The target is the Smr domain of the endonuclease MutS2 from Caldicellulosiruptor saccharolyticus. The site spans helices and neighbouring loops, where charged and hydrophobic side chains lie side by side.

Target sequence: IDVRGKTSDDAILDVDKYLDDAYTSGLRQVTIIHGKGTGVLRQAIRNFLKRHPLVKSFRDGTYGEGEQGVTIVELR

Starting antibody Fv: VH: QVQLVQSGAEVKKPGASVKVSCKASGYTLTDLAVHWVRQAPGQGLEWMGYIFLDIGYKKYNEKFKGKATMTSDTSASTAYMELSSLRSDDTAVYYCARPKNVEVFGLAYWGQGTTVTVSS VL: DIVMTQSPSTLSASVGDRVTITCKASQSVRNLLAWYQQKPGKAPKLLISDASTLQSGVPSRFSGSGSGTEFTLTISSLQPDDFATYFCQQVLSSSSTFGQGTKLEIK

In silico complex, binder last:
Amino acid sequence: IDVRGKTSDDAILDVDKYLDDAYTSGLRQVTIIHGKGTGVLRQAIRNFLKRHPLVKSFRDGTYGEGEQGVTIVELR
Amino acid sequence: QVQLVQSGAEVKKPGASVKVSCKASGYTLTDLAVHWVRQAPGQGLEWMGYIFLDIGYKKYNEKFKGKATMTSDTSASTAYMELSSLRSDDTAVYYCARPKNVEVFGLAYWGQGTTVTVSS
Amino acid sequence: DIVMTQSPSTLSASVGDRVTITCKASQSVRNLLAWYQQKPGKAPKLLISDASTLQSGVPSRFSGSGSGTEFTLTISSLQPDDFATYFCQQVLSSSSTFGQGTKLEIK
């Protein structure tokens, strides 16, 4: 899911819906594209992910995944 | 031991507003959502939405957008729900509730309920 | 929204009976289903989380099964304390809905 250019509130709403849809579809991993920027959006999303019941873990992307411009989420 | 203690019963006239509080004790609630659920007399349960106390993220059931406003006071471990422009069909018991922890799906802890009665 | 439909709406049974309550979702919720018991004048009590996980302090005669769109709550041998109304809830983070309830009455 790509949430670049969104406010933190709008991005979190979209991520919340996306994680539900991904989980019920049987996905085990998803990518959130938020960008590097000042880090405000990235941090807001990660704070939300820490509290999300469907999230097992999350990390930065590696080379070819988008590095700090993305967050890779493992679902339960 | 987790307890959710809600404010007392309210009787209101149509057009008024009411603010229900839900205070948590026993440990910090900042990591978990506080949910609001209503039950009209003789009816089933309706999920109204939730709020994360620490980050202020809110999710409303679309049915209650514009009717309900959820807020919080993290320092007091208290969640609030305000209902505006009350009508007789807003008469219900309003519960706050939360999951046991981040990993458990379902509402393990419930407040005692707050009865809001709207009558002319 | 995902509609949760319980059946039956009312169930009459005797102490010792095995009872089954069903909950159907209008679309897959995978394992994200909870069951609650509610007695008059009291808040609901969580019985089952994750479709099948029995909550602490809930008697072992209660069990849950199912995934996707069809779920059951079973009481293996009904006790007097079990006469109550039962609700299912799909517990997606972005939208949640309860079933309409099943009233379990003494026969």
């Amino acid at each position: 899911i790509d949430v670049r250019g969104k406010t933190s509130d709008d991005a979190i709403l979209d991520v919340d819906k996306y994680l539900d849809d991904a989980y019920t579809s049987g996905l085990r991993q998803v990518t959130i594209i938020h960008g590097k920027g000042t880090g405000v959006l990235r941090q807001a999303i990660r704070n939300f992910l820490k509290r999300h019941p469907l999230v097992k873990s999350f990390r930065d992307g590696t080379y070819g995944e988008g590095e700090q411009g993305v967050t890779i989420v493992e679902l339960r | 031991q987790v307890q959710l203690v809600q404010s007392g019963a309210e009787v209101k006239k149509p057009g008024a507003s009411v603010k229900v509080s839900c205070k948590a004790s026993g440990y910090t609630l900042t990591d978990l959502a506080v949910h609001w659920v209503r039950q009209a007399p003789g009816q089933g349960l309706e999920w109204m939405g939730y709020i994360f106390l620490d980050i202020g993220y809110k999710k409303y059931n679309e049915k209650f957008k514009g009717k309900a406003t959820m807020t919080s006071d993290t320092s007091a471990s208290t969640a609030y729900m305000e209902l505006s422009s009350l009508r007789s069909d807003d008469t219900a018991v309003y519960y706050c509730a939360r999951p046991k922890n981040v990993e458990v799906f379902g509402l393990a802890y419930w407040g005692q309920g707050t009865t809001v009665t709207v009558s002319s | 929204d995902i509609v949760m439909t319980q059946s039956p709406s009312t169930l009459s049974a005797s102490v010792g009976d095995r009872v089954t309550i069903t909950c159907k979702a209008s679309q897959s919720v995978r394992n994200l289903l909870a069951w609650y018991q509610q007695k008059p004048g009291k808040a609901p009590k969580l019985l089952i989380s994750d479709a099948s996980t029995l909550q602490s302090g809930v008697p072992s005669r209660f069990s849950g099964s199912g995934s996707g769109t069809e779920f059951t709550l079973t009481i293996s041998s009904l006790q007097p304390d079990d006469f109550a109304t039962y609700f299912c809830q799909q517990v997606l983070s972005s939208s949640s809905t309860f079933g309409q309830g099943t009233k379990l009455e003494i026969k």

Numbering is sequential along each chain. Binder residues are marked heavy or light, and all others belong to the target. The structures and binding effects here are computed estimates that would need experimental confirmation.

In the starting model, heavy CDR2 covers Ile12, Leu13, Phe48 and Arg51, while heavy CDR3 reaches Arg51, Pro53, Leu54 and Arg76. Light CDR1 surrounds Tyr23, and light CDR3 hydrogen-bonds to Asp16 and Asp20. Each variant is built on and compared with the current lead, initially this design.

Can you say whether light Ser94→His + light Ser95→Arg raises predicted binding?

Result: It doesn't; it probably lowers it. In CDR3, light Ser94 hydrogen-bonds to Asp20 through both backbone and side chain. Histidine keeps only the backbone bond, which may explain a decline, and light Arg95 finds no steady partner.

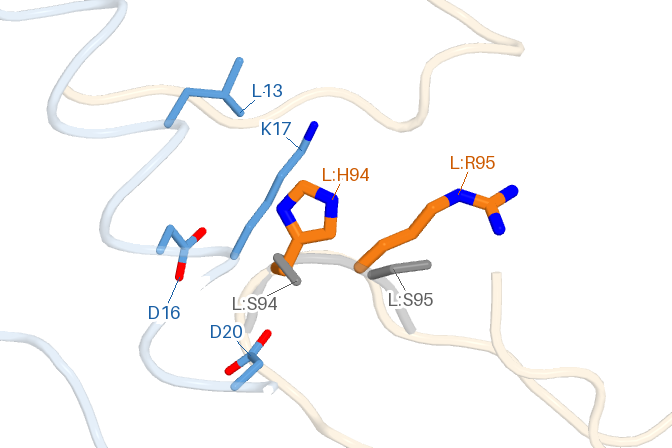
Light Ser94→His + light Ser95→Arg with Leu13, Asp16, Lys17 and Asp20, showing old side chains in gray, new ones in orange and target residues in blue. Here and below, any dashes link polar atoms that lie close in one sampled model; a bond that most other predictions lack is treated as absent in the text.

True or false: heavy Asp54→Gln + light Asn31→Ile weakens predicted binding?

Result: False; it barely shifts. Heavy Gln54 in CDR2 rests against Arg51 without the former salt bridge, and light Ile31 in CDR1 gives up a hydrogen bond to Tyr23. Neither polar link appears essential here.

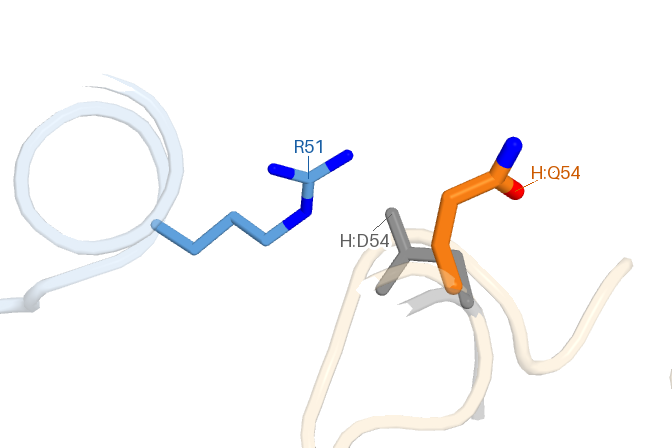
Heavy Asp54→Gln with Arg51.

Were the binder to carry light Asn31→His + light Ser94→Met, how would it fare?

Result: Likely worse than the current lead. Light His31 loses hold of Tyr23. Light Met94 extends to Leu13 but cannot make serine's side-chain hydrogen bond to Asp20. Since losing the Tyr23 bond is tolerated in the previous variant, the missing hydroxyl is the stronger suspect.

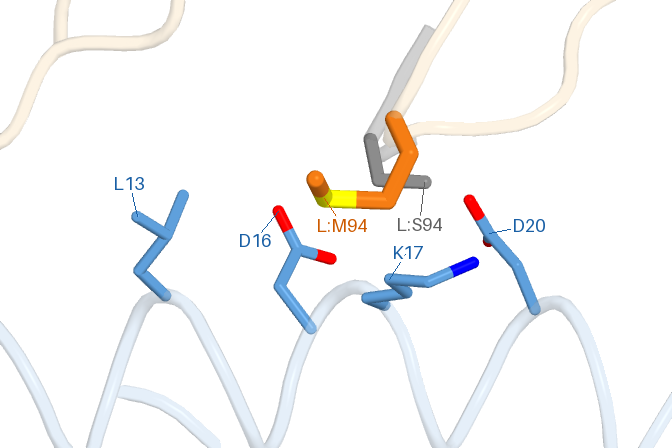
Light Ser94→Met with Leu13, Asp16, Lys17 and Asp20.

Does light Leu32→Ile + light Ser93→Glu raise computed binding?

Result: It doesn't; it lowers it sharply. The variant cannot be placed reliably on the target. In the current lead, light Leu32 in CDR1 lies against Tyr23 and Leu54, and light Ser93 in CDR3 bonds to Asp16 and Asp20. Those acids could repel a glutamate, although isoleucine's different branching may also matter.

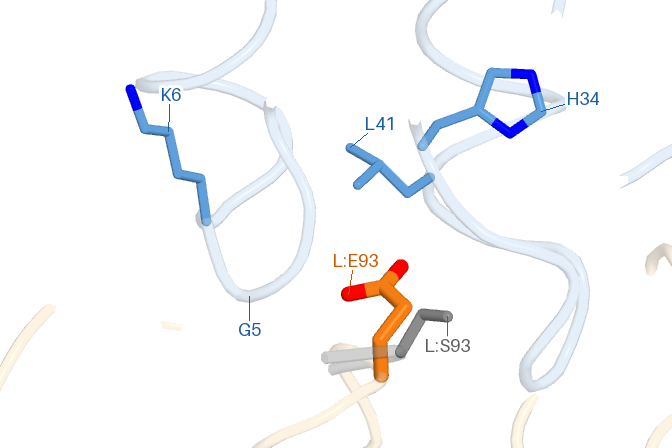
Light Ser93→Glu with Gly5, Lys6, His34 and Leu41, the old binder overlaid on the new pose.

True or false: heavy Phe52→Leu + light Leu32→Phe makes a weaker binder in the model?

Result: True, a far weaker one. No dependable binding arrangement emerges. Heavy Phe52 in CDR2 normally sets its ring against Phe48 and Arg51, so leucine may underfill that space, while light Phe32 may crowd Tyr23 and Leu54.

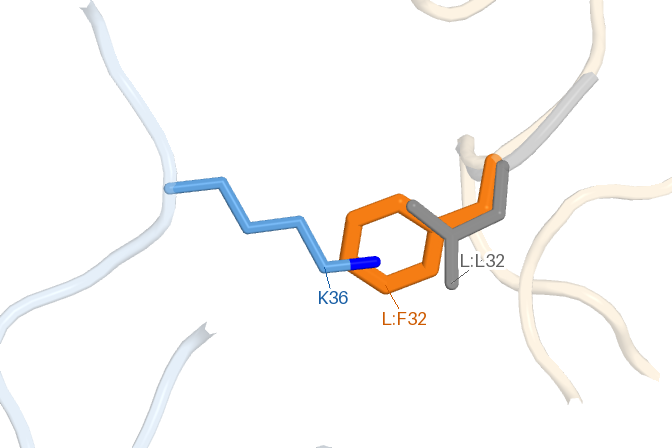
Light Leu32→Phe with Lys36, the old binder overlaid on the new pose.

How would a binder carrying heavy Glu103→Arg + heavy Phe105→Leu compare with the current lead?

Result: Likely better, and both CDR3 mutations are carried forward. Heavy Arg103 makes a backbone hydrogen bond to Arg76, which the glutamate simply leans against. Heavy Leu105 keeps Pro53 but lets go of Leu54. Light Asp50 in CDR2 also gains a salt bridge to Arg76, so better pairing around that arginine may underlie the gain, though neither mutation can be credited alone.

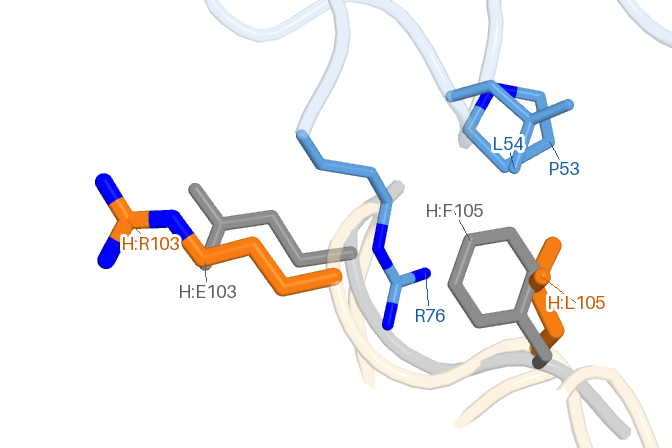
Heavy Glu103→Arg + heavy Phe105→Leu with Pro53, Leu54 and Arg76.

Can you say whether heavy Phe52→Leu + light Ser93→Met raises modelled binding?

Result: It doesn't; it lowers it greatly. The binder's position becomes too uncertain to read new contacts. The mutations remove the ring beside Phe48 and Arg51 and the hydroxyl that now bonds to Asp16 and His52. Heavy Leu52 again accompanies a steep drop, but is not isolated as its cause.

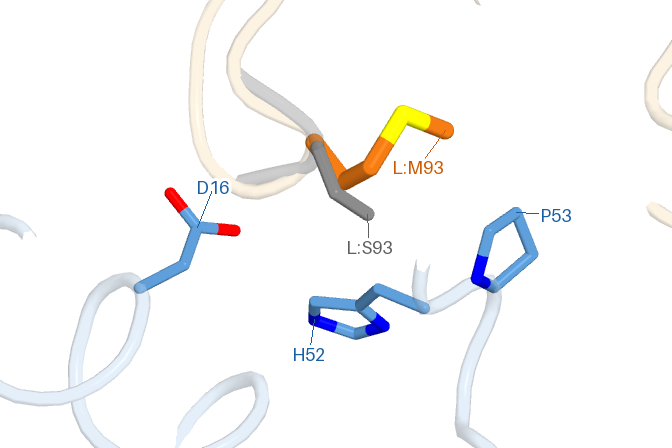
Light Ser93→Met with Asp16, His52 and Pro53, the old binder overlaid on the new pose.

True or false: heavy Tyr50→His + light Arg30→Glu weakens expected binding?

Result: True, by a wide margin. Heavy His50 in CDR2 loses tyrosine's faint contact with Asp16. Light Arg30 in CDR1 lies along Tyr23 and Thr24 and bonds to the Tyr23 backbone, whereas glutamate bonds to Tyr23 and pairs with Arg76. The binder shifts, and heavy Ile55, heavy Arg103 and light Asn31 lose contacts, suggesting that a new salt bridge need not repay a disturbed fit.

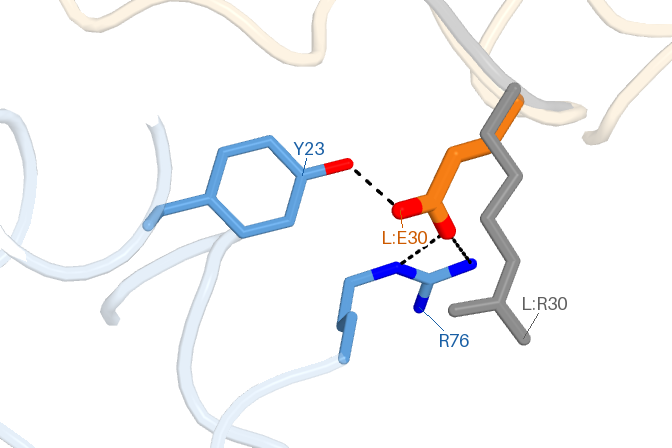
Light Arg30→Glu with Tyr23 and Arg76, the old binder overlaid on the new pose.

Were the binder to carry light Arg30→Asn + light Ser94→Asn, how would it fare?

Result: Likely worse than the current lead. Light Asn30 preserves the bond to the Tyr23 backbone but no longer reaches Thr24. Light Asn94 loses contact with Asp16 and the side-chain bond to Asp20. Even another polar residue seems a poor substitute for this serine.

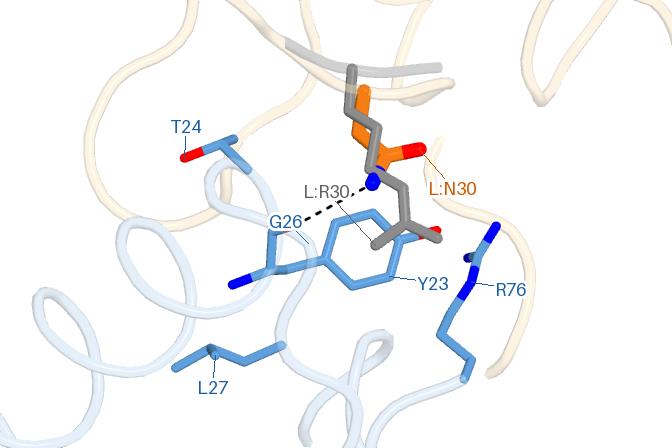
Light Arg30→Asn with Tyr23, Thr24, Gly26, Leu27 and Arg76.

Does heavy Val104→Thr + light Arg30→Ser raise predicted binding?

Result: It doesn't; the prediction is flat. Neither residue at heavy position 104 in CDR3 steadily engages the target. Light Ser30 still meets Tyr23 and Thr24 without the hydrogen bond to the backbone, so the long, positive arginine appears dispensable.

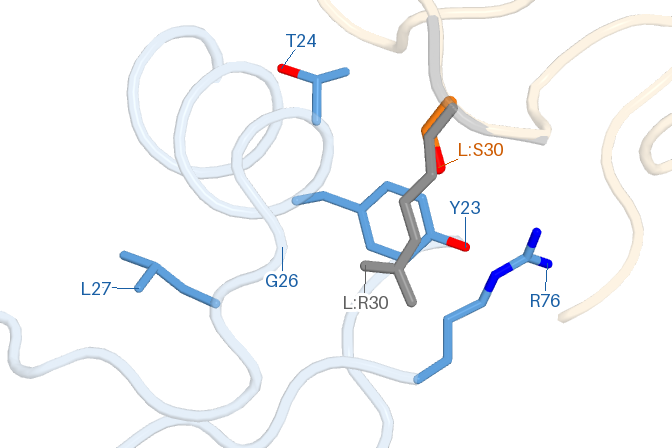
Light Arg30→Ser with Tyr23, Thr24, Gly26, Leu27 and Arg76.

True or false: heavy Asp31→Glu + light Ser93→Met weakens computed binding?

Result: False; it becomes slightly stronger, and this variant becomes the current lead. Heavy Glu31 in CDR1 only grazes Arg51, as aspartate does. Light Met93 gives up the hydroxyl's bonds but keeps the backbone bond to Asp20 and stretches across His52 and Pro53, where nonpolar contact may compensate. Its acceptance here points to heavy Leu52 as the likelier problem in their earlier pairing.

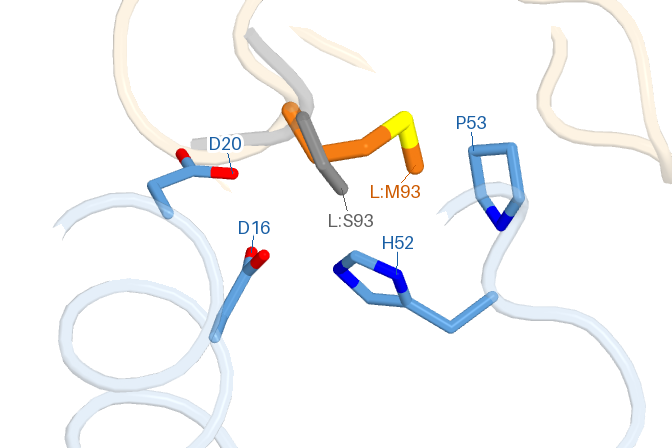
Light Ser93→Met with Asp16, Asp20, His52 and Pro53.

How would the binder fare with heavy Tyr57→Trp + heavy Val104→Asp?

Result: Likely better than the current lead, which it replaces. Heavy Trp57 in CDR2 keeps Ile12, Leu13 and Phe48 and extends to Asp9, while heavy Asp104 just brushes Pro53. Hydrogen bonds from heavy Tyr57 and heavy Tyr50 to Asp16 disappear, but heavy Asp54 settles against Arg51 and heavy Leu105 regains Leu54. The broader ring plausibly covers this largely hydrophobic patch better, though the aspartate may contribute indirectly.

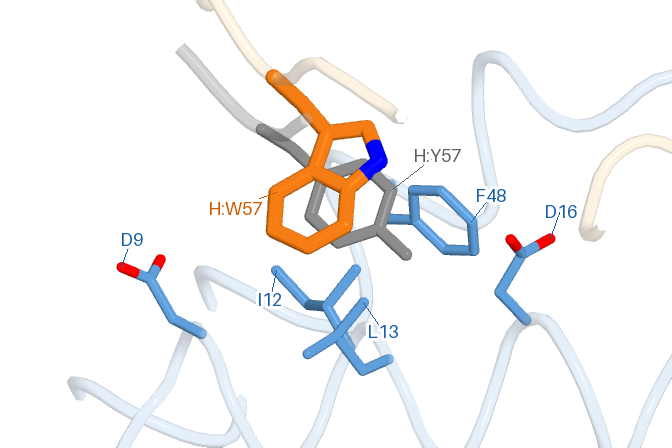
Heavy Tyr57→Trp with Asp9, Ile12, Leu13, Asp16 and Phe48.

Can you say whether light Asp50→Glu + light Leu92→Tyr raises expected binding?

Result: It doesn't; it lowers it steeply. The model offers no trustworthy placement. In the current lead, light Asp50 pairs with Arg76, and light Leu92 in CDR3 fits against Asp20 and Thr24. Both replacements are larger, so either could upset the fit.

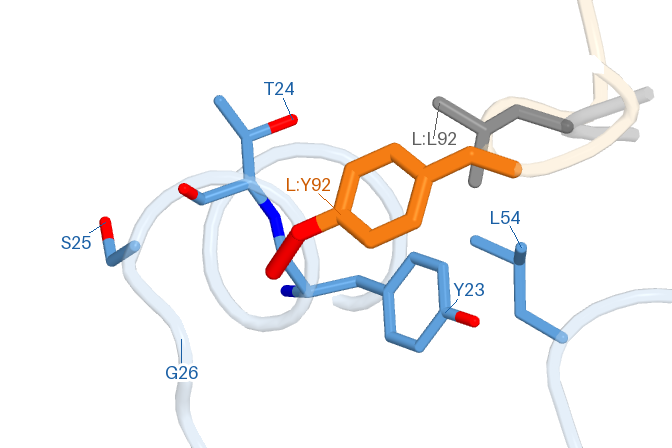
Light Leu92→Tyr with Tyr23, Thr24, Ser25, Gly26 and Leu54, the old binder overlaid on the new pose.

True or false: heavy Trp57→Ile + light Met93→Val weakens predicted binding?

Result: True. Heavy Ile57 holds Ile12 and Phe48 but falls short of Asp9 and Leu13. Light Val93 retains methionine's contacts and adds Leu54, so the lost reach of tryptophan is the more natural explanation.

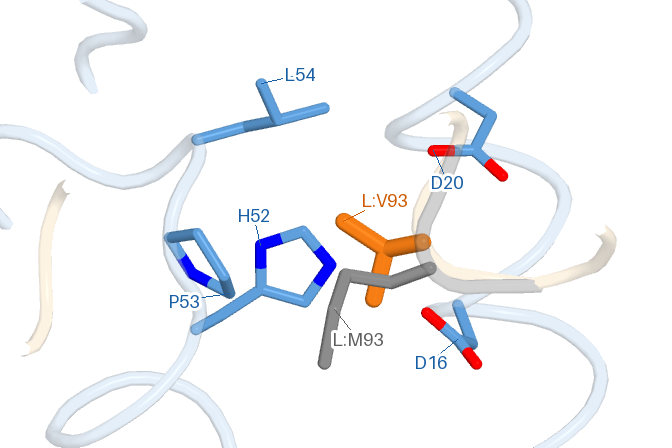
Light Met93→Val with Asp16, Asp20, His52, Pro53 and Leu54.

Were the binder to carry heavy Lys59→Tyr + light Asp50→Glu, how would it fare?

Result: Likely on par with the current lead, which stays. Heavy Tyr59 in CDR2 rests on Leu13, which lysine only skims, and light Glu50 maintains the salt bridge to Arg76. Either acid seems to serve, shifting suspicion for the earlier steep loss onto light Tyr92.

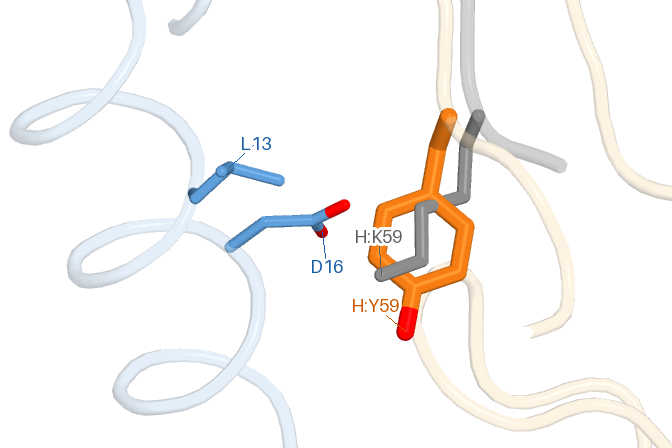
Heavy Lys59→Tyr with Leu13 and Asp16.

Does light Arg30→Ser + light Met93→Gly raise modelled binding?

Result: It doesn't; it lowers it greatly. Light Gly93 keeps the backbone bond to Asp20 but has no side chain to cover His52 and Pro53, and heavy Arg103 ends up near the like-charged Arg76. Light Ser30 makes the same contacts as in the earlier neutral variant, so glycine is the likelier cause, perhaps through lost packing or a looser loop.

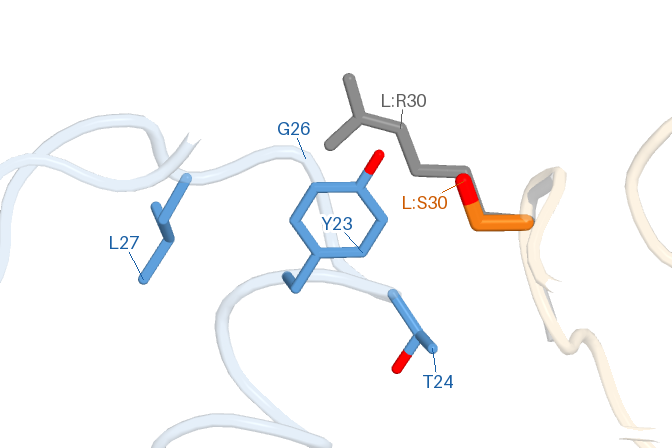
Light Arg30→Ser with Tyr23, Thr24, Gly26 and Leu27.

True or false: light Leu32→Phe + light Met93→Leu makes a weaker binder in the model?

Result: True, a much weaker one. Light Leu93 keeps methionine's partners, and light Phe32 adds Arg76 to Tyr23 and Leu54. Heavy Asp54 and heavy Leu105 lose some packing, but that also happens in a neutral variant, so the contacts do not explain the drop. Light Phe32 does, however, again accompany a large loss.

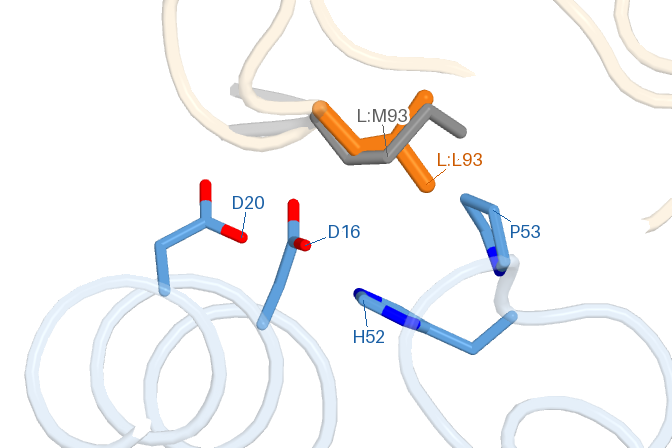
Light Met93→Leu with Asp16, Asp20, His52 and Pro53.

How would a binder carrying heavy Trp57→Val + light Ser94→Lys compare with the current lead?

Result: Likely worse. Heavy Val57, like isoleucine, misses Asp9 and Leu13. Light Lys94 gains a salt bridge to Asp21, but forfeits the side-chain bond to Asp20 and brings its positive charge near Lys17. Both mutations may carry a cost.

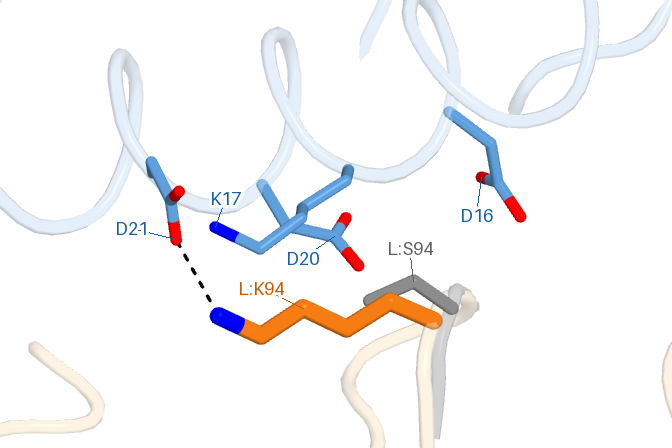
Light Ser94→Lys with Asp16, Lys17, Asp20 and Asp21.

Can you say whether light Leu32→Phe + light Leu92→Phe raises computed binding?

Result: It doesn't; it lowers it sharply. No reliable complex is predicted. These leucines sit against Tyr23 and Leu54 and against Asp20 and Thr24, respectively. Every variant with an aromatic ring at either position fares far worse, suggesting that space there is tight.

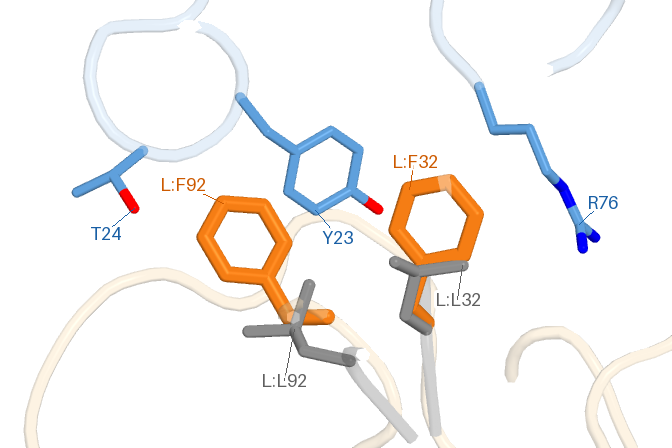
Light Leu32→Phe + light Leu92→Phe with Tyr23, Thr24 and Arg76, the old binder overlaid on the new pose.

The best design overall carries heavy Asp31→Glu + heavy Tyr57→Trp + heavy Glu103→Arg + heavy Val104→Asp + heavy Phe105→Leu + light Ser93→Met, and is predicted to bind far better than the start. In its confidently modelled interface, heavy Glu31 forms a salt bridge with Lys50 and heavy Arg103 lies against Lys56. Both contacts differ from those seen when the mutations first appear, so they deserve some caution.

Final sequence: VH: QVQLVQSGAEVKKPGASVKVSCKASGYTLTELAVHWVRQAPGQGLEWMGYIFLDIGWKKYNEKFKGKATMTSDTSASTAYMELSSLRSDDTAVYYCARPKNVRDLGLAYWGQGTTVTVSS VL: DIVMTQSPSTLSASVGDRVTITCKASQSVRNLLAWYQQKPGKAPKLLISDASTLQSGVPSRFSGSGSGTEFTLTISSLQPDDFATYFCQQVLMSSSTFGQGTKLEIK

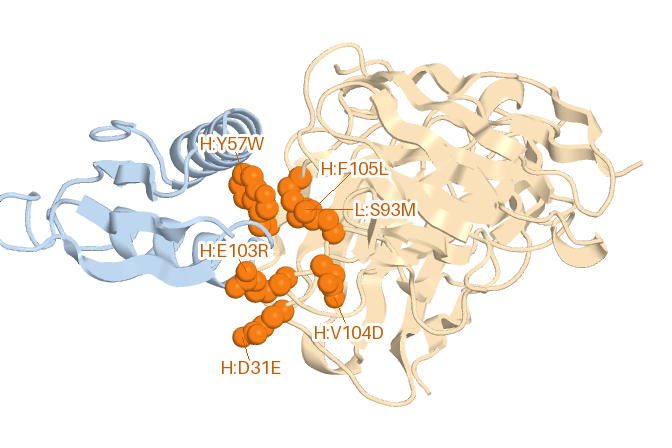
The whole final complex, with the target in pale blue, the binder in pale orange and side chains that differ from the start as orange spheres.

What, then, does this target want from a binder? Because the mutations come in pairs, preferences at single positions are inferences. On the heavy chain, the predictions favor broad aromatic side chains: heavy Trp57 across Asp9, Ile12, Leu13 and Phe48, and heavy Phe52 against Phe48 and Arg51. They also favor heavy Arg103 together with heavy Leu105, beside the stretch from Pro53 to Lys56.

On the light chain, they favor the small hydroxyl of light Ser94 for Asp20 and a side chain such as light Met93 over His52 and Pro53, with the backbone of both residues bonding to Asp20. Light Leu32 and light Leu92 appear to be the preferred size around Tyr23 and Thr24, and either acid at light position 50 can pair with Arg76. Heavy positions 54, 59 and 104 and light positions 30 and 31 tolerate at least some substitutions.

The predictions argue against aromatic rings at light positions 32 and 92, smaller aliphatic residues at heavy positions 52 and 57, glycine or glutamate at light position 93, and larger replacements for light Ser94. They also disfavor light Glu30 combined with heavy His50, which gains salt bridges but shifts the binder on its site.